# Shaping a minibinder against a winged helix-turn-helix regulator

The target is a winged helix-turn-helix transcriptional regulator from Hyphomicrobiales, or possibly one domain of it. Its binding site is mostly helical, with hydrophobic patches flanked by charged side chains, and faces both helices of an 80-residue minibinder. All structures and binding effects described here come from computation rather than measurement.

Target sequence: MIPNDIFKALADPTRRAIFEKLASGSMNAVTLRQGMEISQPAMSQHLSVLRNAKLVREERQGRFVNYEVDPEGLALIAEWLAKYRAYWPARIDALKSLLRDMDQ

Starting binder: SKAYERAVREFLRAVKEFLEIVEALANLPPSASTEEVERLLDEFLPRFERLAEAYEELMKEAEKEGRRRARERRAKGGGQ

Structure prediction before any mutation:
């Protein structure tokens, strides 16, 4: 089973661009929007989706709110990968075998 | 760091490419040939493995980056 919140959050190309931009360091929403053609309300919604998936977190620095990559969401992917890495080879082989039987 | 930023970029590319094969499999029409289905299944494992590899590299670089940023915060705070 795919960790649905995380992969749903990263399915959107705008949210991938936001996450990639935050890799360079924390920044506020105004700075994040520079170079992106999205409204402030749209950026706020994207950040909310990323925060709810635990991919981004807020960091207060005085009166400013900055956003940064949150490692907790990334850690959740580890469990999914560990669970399914051994699972998929046998599953794919079984599906291919079934397909060949149907072709008879 | 540049290594961390590259690892993030490669991970996001791997996510994109994996989700594309998942979507292609989910949207197969009933008329799809056995050969087309097998081709997509043959793409699934390599894309899953690339995602796993990119994730592992990202986590290594994320740990290094986290330590680097924590050291920077302590140095700025003067040990306070």
């Amino acid at each position: 089973m795919i960790p649905n919140d995380i992969f749903k959050a990263l399915a959107d190309p705008t949210r991938r661009a936001i996450f990639e931009k935050l890799a360079s360091g924390s920044m506020n929403a105004v700075t994040l929007r520079q170079g992106m053609e999205i409204s402030q309300p749209a950026m706020s919604q994207h950040l909310s989706v990323l925060r709810n998936a635990k991919l981004v977190r807020e960091e207060r620095q005085g009166r400013f709110v900055n956003y940064e990559v949150d490692p907790e969401g990334l850690a959740l992917i580890a469990e999914w990968l560990a669970k399914y890495r051994a699972y998929w080879p046998a599953r794919i082989d079984a599906l291919k075998s079934l397909l060949r039987d149907m072709d008879q | 760091s540049k290594a961390y930023e590259r690892a993030v970029r490669e991970f996001l590319r791997a996510v994109k490419e994996f989700l594309e094969i998942v979507e292609a499999l989910a949207n197969l029409p009933p008329s799809a040939s056995t050969e087309e289905v097998e081709r997509l299944l043959d793409e699934f494992l390599p894309r899953f493995e690339r995602l796993a590899e990119a994730y592992e590299e990202l986590m290594k670089e994320a740990e290094k980056e986290g330590r680097r940023r924590a050291r920077e915060r302590r140095a700025k705070g003067g040990g306070q």

Each variant is made from, and compared with, the best design so far, called the parent sequence.

## The middle of the interface

Problem: Binder Leu12, in helix 1, packs against target Leu10, Arg16, Phe19 and Glu20. What does L12R do?

Solution: It is predicted to weaken binding greatly, and no reliable complex emerges. Although arginine could pair with Glu20, it probably brings charge into a hydrophobic patch and too near Arg16.

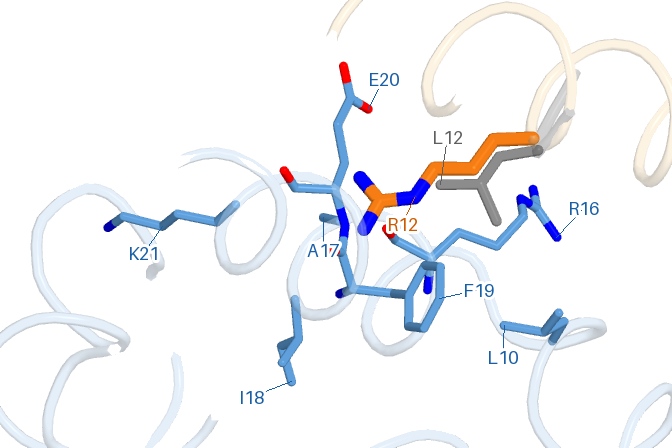
L12R laid onto the parent's pose near target Leu10, Arg16, Phe19 and Glu20, with the old side chain gray, the new one orange and target residues blue. Only one of the repeated predictions is pictured each time, with dashes for its possible hydrogen bonds; some don't hold up in repeat predictions, and the text doesn't count them.

Problem: Binder Leu19 touches target Phe7 and Ala11. In helix 2, Leu41 meets target Ile92, Leu95 and Lys96, while Glu53 grazes Arg85. How does L19I+L41M+E53D fare?

Solution: Computed binding goes down. Ile19 keeps both partners and Asp53 forms a salt bridge with Arg85, but Met41 trades Ile92 and Lys96 for Leu99. That shift may be the cost, though no change is tested alone.

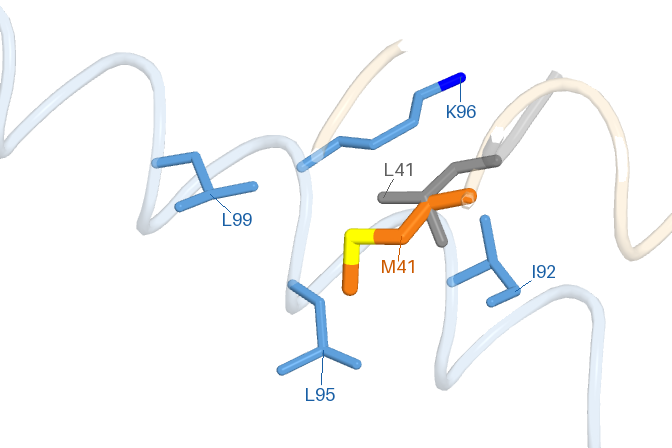
L41M with target Ile92, Leu95, Lys96 and Leu99.

Problem: Binder Phe11 rests on target Leu74 and Ile77. What follows from F11R?

Solution: The variant ranks far lower, and its placement is uncertain. These aliphatic partners offer nothing to offset a buried charge, which likely explains the loss.

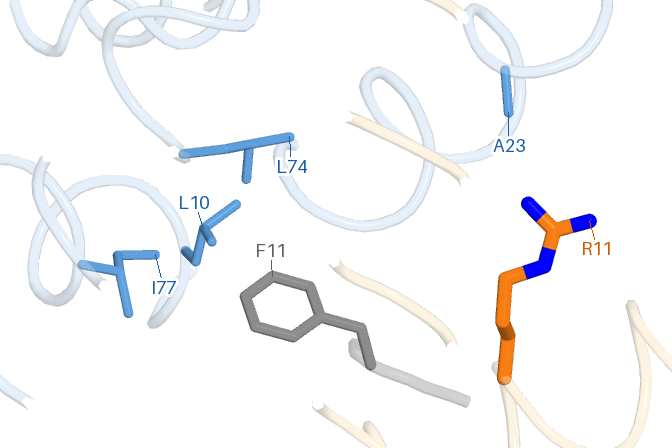
F11R laid onto the parent's pose near target Leu10, Ala23, Leu74 and Ile77.

Problem: Near Phe11, binder Arg9 pairs with target Glu20. Binder Phe48 contacts target Trp80, Leu81, Tyr84, Arg85 and Trp88. What about R9K+F11G+F48M?

Solution: The combination is predicted to be damaging. Lys9 loses the salt bridge, Gly11 makes no steady contact, and Met48 retains only Trp88. Binder Tyr55 also lets go of target Leu74. Losing two aromatic rings plausibly matters, but the changes cannot be separated.

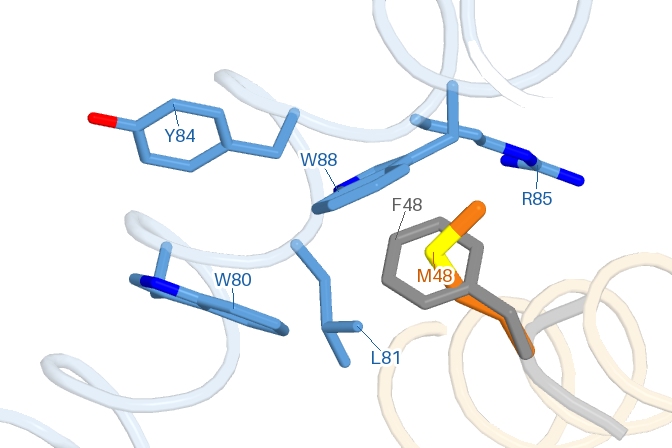
F48M with target Trp80, Leu81, Tyr84, Arg85 and Trp88.

## Along helix 2

Problem: Binder Glu38 packs against target Lys96 and forms a salt bridge with Arg100. What happens with E38R?

Solution: It is predicted to weaken binding. Arg38 finds target Leu99 and a salt bridge with Asp103 instead. A new ion pair apparently does not repay putting positive charge near Lys96 and Arg100.

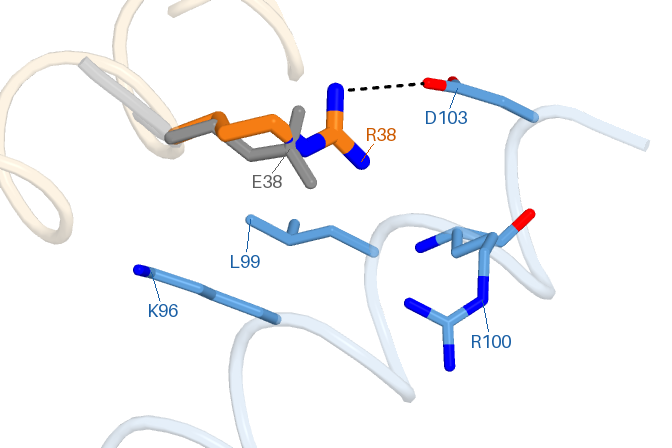
E38R with target Lys96, Leu99, Arg100 and Asp103.

Problem: How does L41N affect the binder position facing target Ile92, Leu95 and Lys96?

Solution: This variant ranks lower. Asn41 reaches only Leu95, and binder Thr34 loses its hydrogen bond to target Asp103. A polar amide probably covers this nonpolar surface poorly.

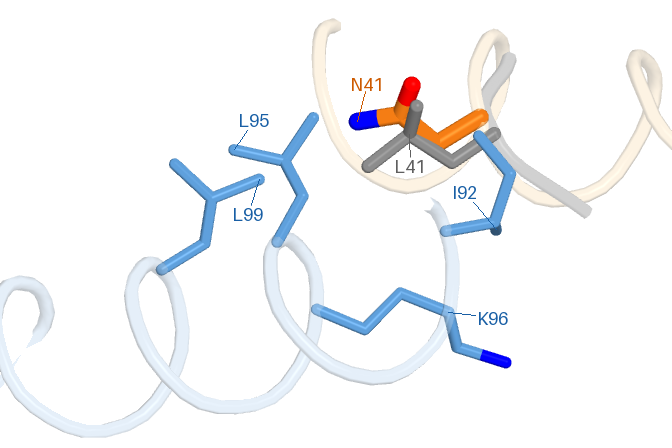
L41N with target Ile92, Leu95, Lys96 and Leu99.

Problem: Binder Glu49 makes a salt bridge with target Arg85. What is the effect of E49S?

Solution: Computed binding falls. Ser49 has no lasting target contact, and binder Ala52 also parts from Arg85. The acid may hold that arginine against the helix.

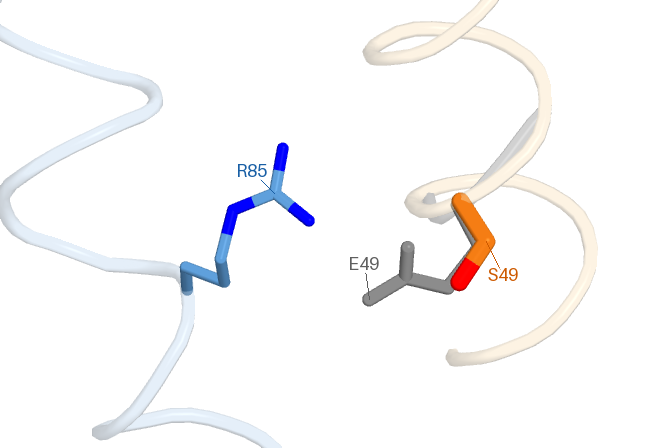
E49S with target Arg85.

## The rim and the core

Problem: Binder Tyr4, near the start of helix 1, lies against target Ala23. What does Y4K do?

Solution: It is predicted to be highly damaging. Lys4 hydrogen-bonds to the Ala23 backbone, but binder Glu5 loses target Ala23 and Ser24, and Phe11 loses Ile77. The ring seems to help seat this end of the helix.

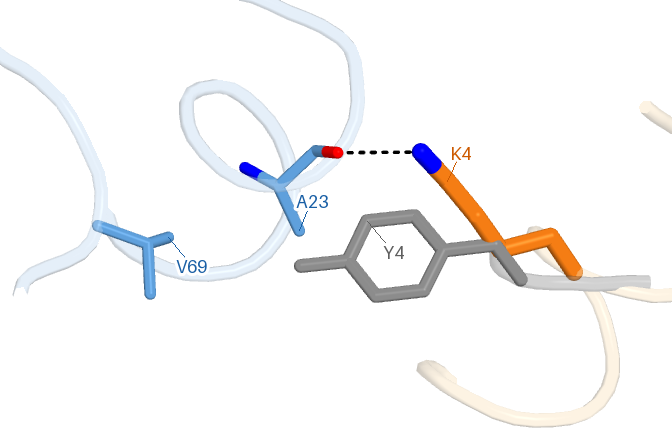
Y4K with target Ala23 and Val69.

Problem: Binder Phe11 touches target Leu74 and Ile77, Leu19 touches Phe7 and Ala11, and Glu56 pairs with Arg85. Where does F11I+L19Q+E56V rank?

Solution: It ranks far lower. Gln19 keeps its partners and adds a hydrogen bond to the Phe7 backbone, but neither Ile11 nor Val56 holds a target contact. The lost packing and salt bridge may both contribute.

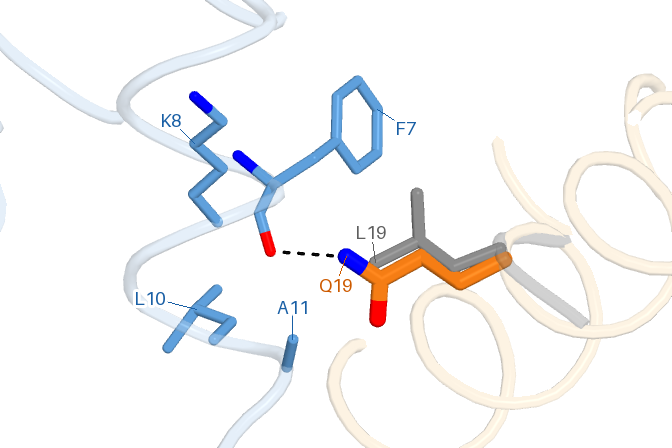
L19Q with target Phe7, Lys8, Leu10 and Ala11.

Problem: Return to binder Glu49, the partner of target Arg85. How does E49R compare?

Solution: Computed binding goes down. As with serine, position 49 and binder Ala52 both disengage from Arg85. The missing negative charge is the likely common cause.

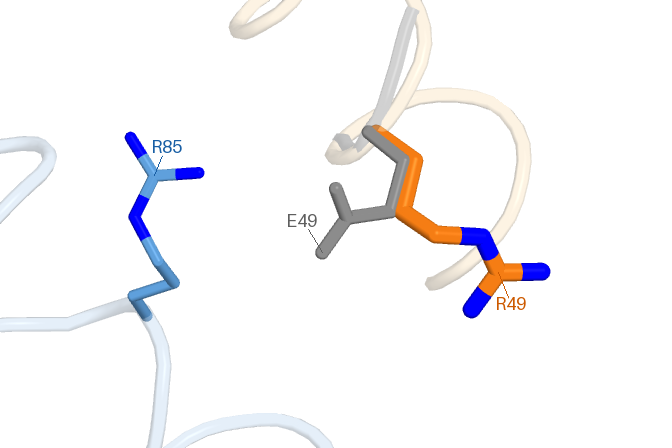
E49R with target Arg85.

Problem: What does L41Y bring to the binder's contact with target Ile92, Leu95 and Lys96?

Solution: The change is predicted to weaken binding. Tyr41 keeps Ile92 and Leu95 but loses Lys96, and binder Ala52 leaves target Arg85. Alongside asparagine, this suggests that leucine suits the site in both shape and hydrophobicity.

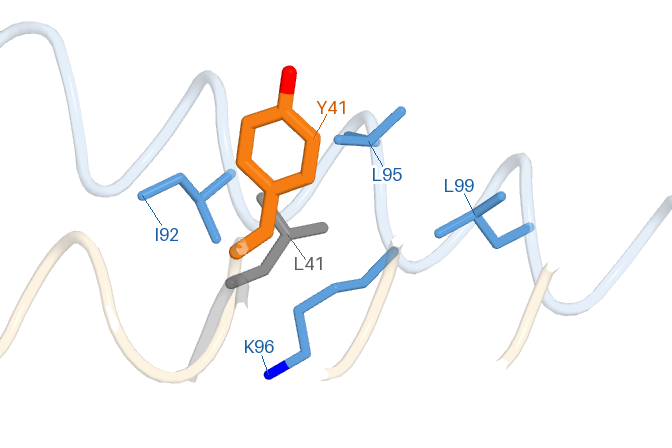
L41Y with target Ile92, Leu95, Lys96 and Leu99.

## The rings of helix 1

Problem: Binder Phe18 packs against target Trp80. What comes of F18Y?

Solution: It is predicted to strengthen binding, and the variant becomes the parent sequence. Tyr18 still meets Trp80, and binder Leu51 now does too. Packing around the tryptophan may be closer; no hydrogen bond from the added hydroxyl to the target is seen.

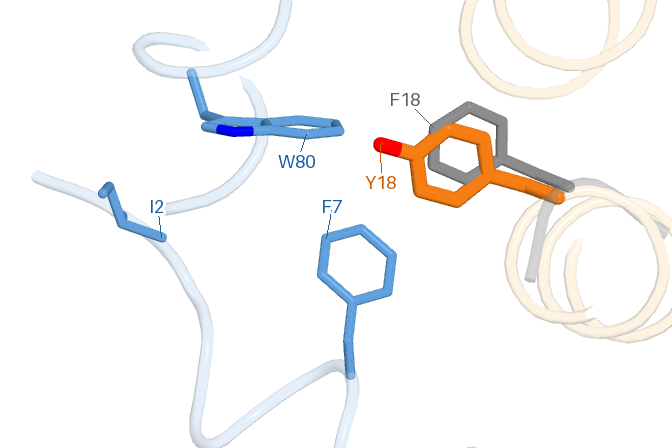
F18Y with target Ile2, Phe7 and Trp80.

Problem: Binder Tyr4 still lies on target Ala23. What does Y4F do?

Solution: It is predicted to be tolerated, ranking about level, so the parent sequence stays. Phe4 keeps Ala23, although binder Arg69 loses its hydrogen bond to that residue's backbone. Given the lysine result, the ring appears more important than the hydroxyl.

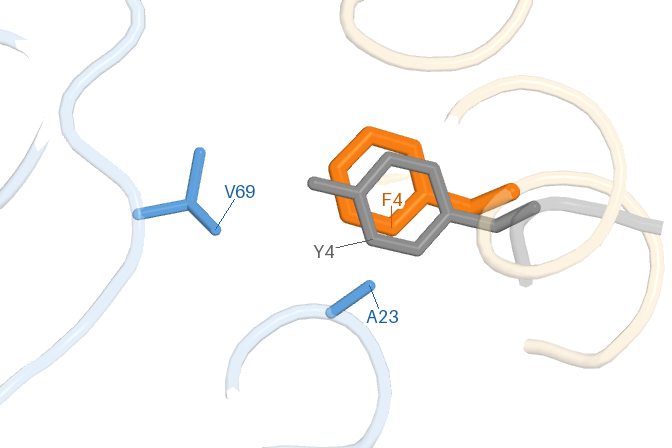
Y4F with target Ala23 and Val69.

## Across both helices

Problem: Binder Tyr18 meets target Trp80, Leu58 meets Leu74, and Arg69 hydrogen-bonds to the Ala23 backbone. How does Y18N+L58F+R69L fare?

Solution: Computed binding drops sharply, with no dependable binding arrangement. Removing a ring, crowding Leu74 or losing the hydrogen bond could each contribute.

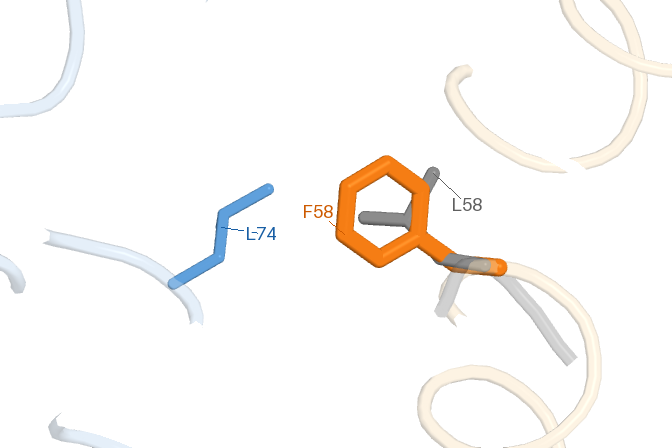
L58F laid onto the parent's pose beside target Leu74.

Problem: Binder Glu5 touches target Ala23 and Ser24, Leu41 touches Ile92, Leu95 and Lys96, and Glu49 pairs with Arg85. What about E5K+L41A+E49Q?

Solution: The variant ranks far lower and cannot be placed with confidence. Earlier single changes at 41 and 49 make both suspects, while the part played by Lys5 is unknown.

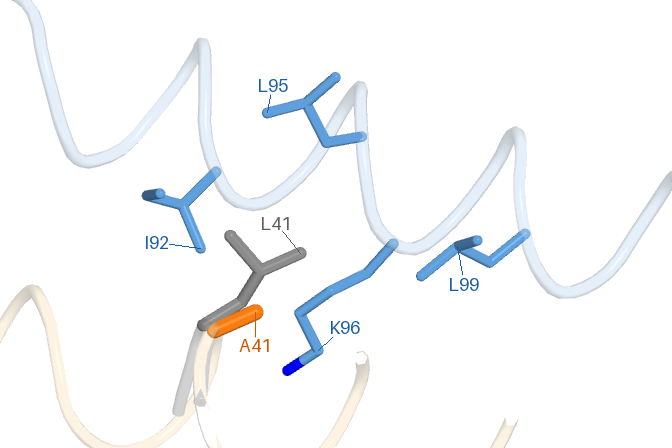
L41A laid onto the parent's pose near target Ile92, Leu95, Lys96 and Leu99.

Problem: Binder Asp42, within helix 2, forms a salt bridge with target Lys96. What follows from D42P?

Solution: It is predicted to be severely damaging, and the modelled complex is unreliable. Proline removes the charge and cannot donate a backbone hydrogen bond, so it probably distorts the helix too.

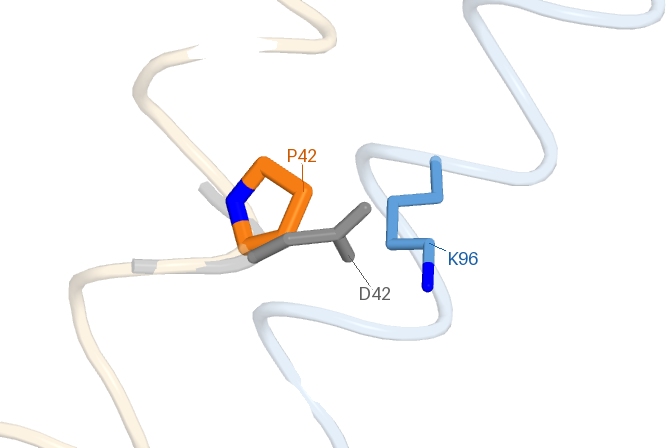
D42P laid onto the parent's pose beside target Lys96.

Problem: Binder Ser1 has no steady target contact, and Tyr4 touches target Ala23. Binder Tyr55 packs against target Leu74, Ile77, Ala78 and Leu81, hydrogen-bonding to the backbones of Leu74 and Ala78. What does S1G+Y4F+Y55V do?

Solution: It is predicted to be advantageous and becomes the parent sequence. Gly1 stays free, Phe4 adds target Val69, and Val55 keeps Ile77, Ala78 and Leu81 without the hydrogen bonds. Binder Phe11 gains target Leu10 and Phe19, Val15 moves from Phe7 to Leu10, and Tyr18 from Trp80 to Phe7, while Arg9 loses its salt bridge. Since Y4F alone is neutral, the smaller valine may be letting the helices settle differently, but no variant isolates it.

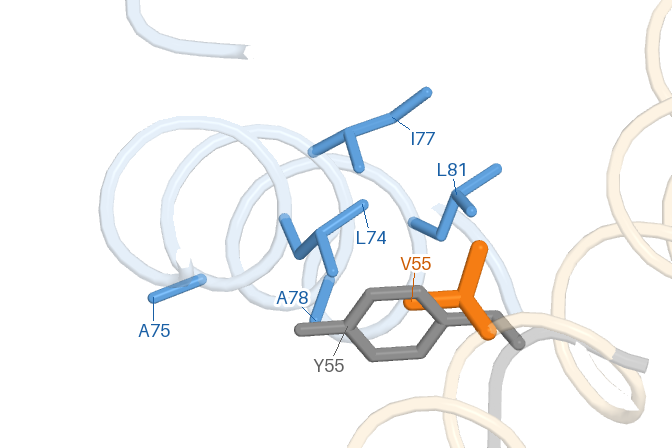
Y55V with target Leu74, Ala75, Ile77, Ala78 and Leu81.

## What the target asks of a binder

The best design carries S1G+Y4F+F18Y+Y55V. It ranks higher than the start, with a confidently predicted interface.

Final binder: GKAFERAVREFLRAVKEYLEIVEALANLPPSASTEEVERLLDEFLPRFERLAEAVEELMKEAEKEGRRRARERRAKGGGQ

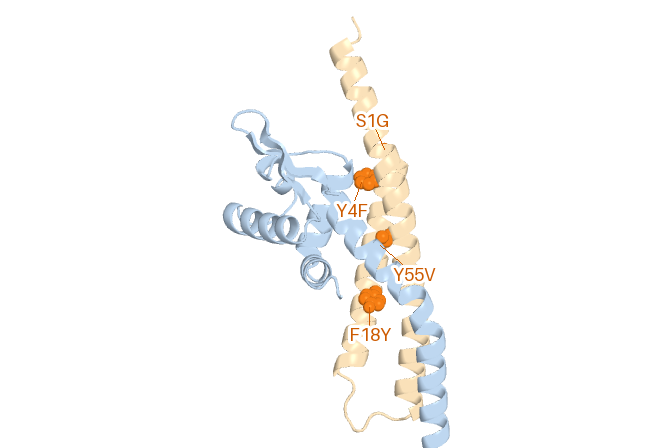
The whole final complex, with the target pale blue, the binder pale orange and side chains that differ from the start as orange spheres.

On binder helix 1, the predictions favor a ring at position 4 against target Ala23, hydrophobic Phe11 and Leu12 around target Leu10 and Phe19, and tyrosine over phenylalanine at 18.

On helix 2, they favor Leu41 against target Ile92 and Leu95, and acids at 38 and 49 facing target Arg100 and Arg85. Binder Phe48 spans the target's aromatic patch and Val55 fits against Ile77, Ala78 and Leu81, although both positions are tested only in combinations. Binder Asp42, Glu53 and Glu56 add salt bridges to target Lys96 and Arg85.

The predictions argue against charged or polar side chains at 11, 12 or 41, lysine at 4, loss of the acids at 38 and 49, and proline at 42. A new hydrogen bond or salt bridge is no guarantee of stronger predicted binding when packing is lost along the way.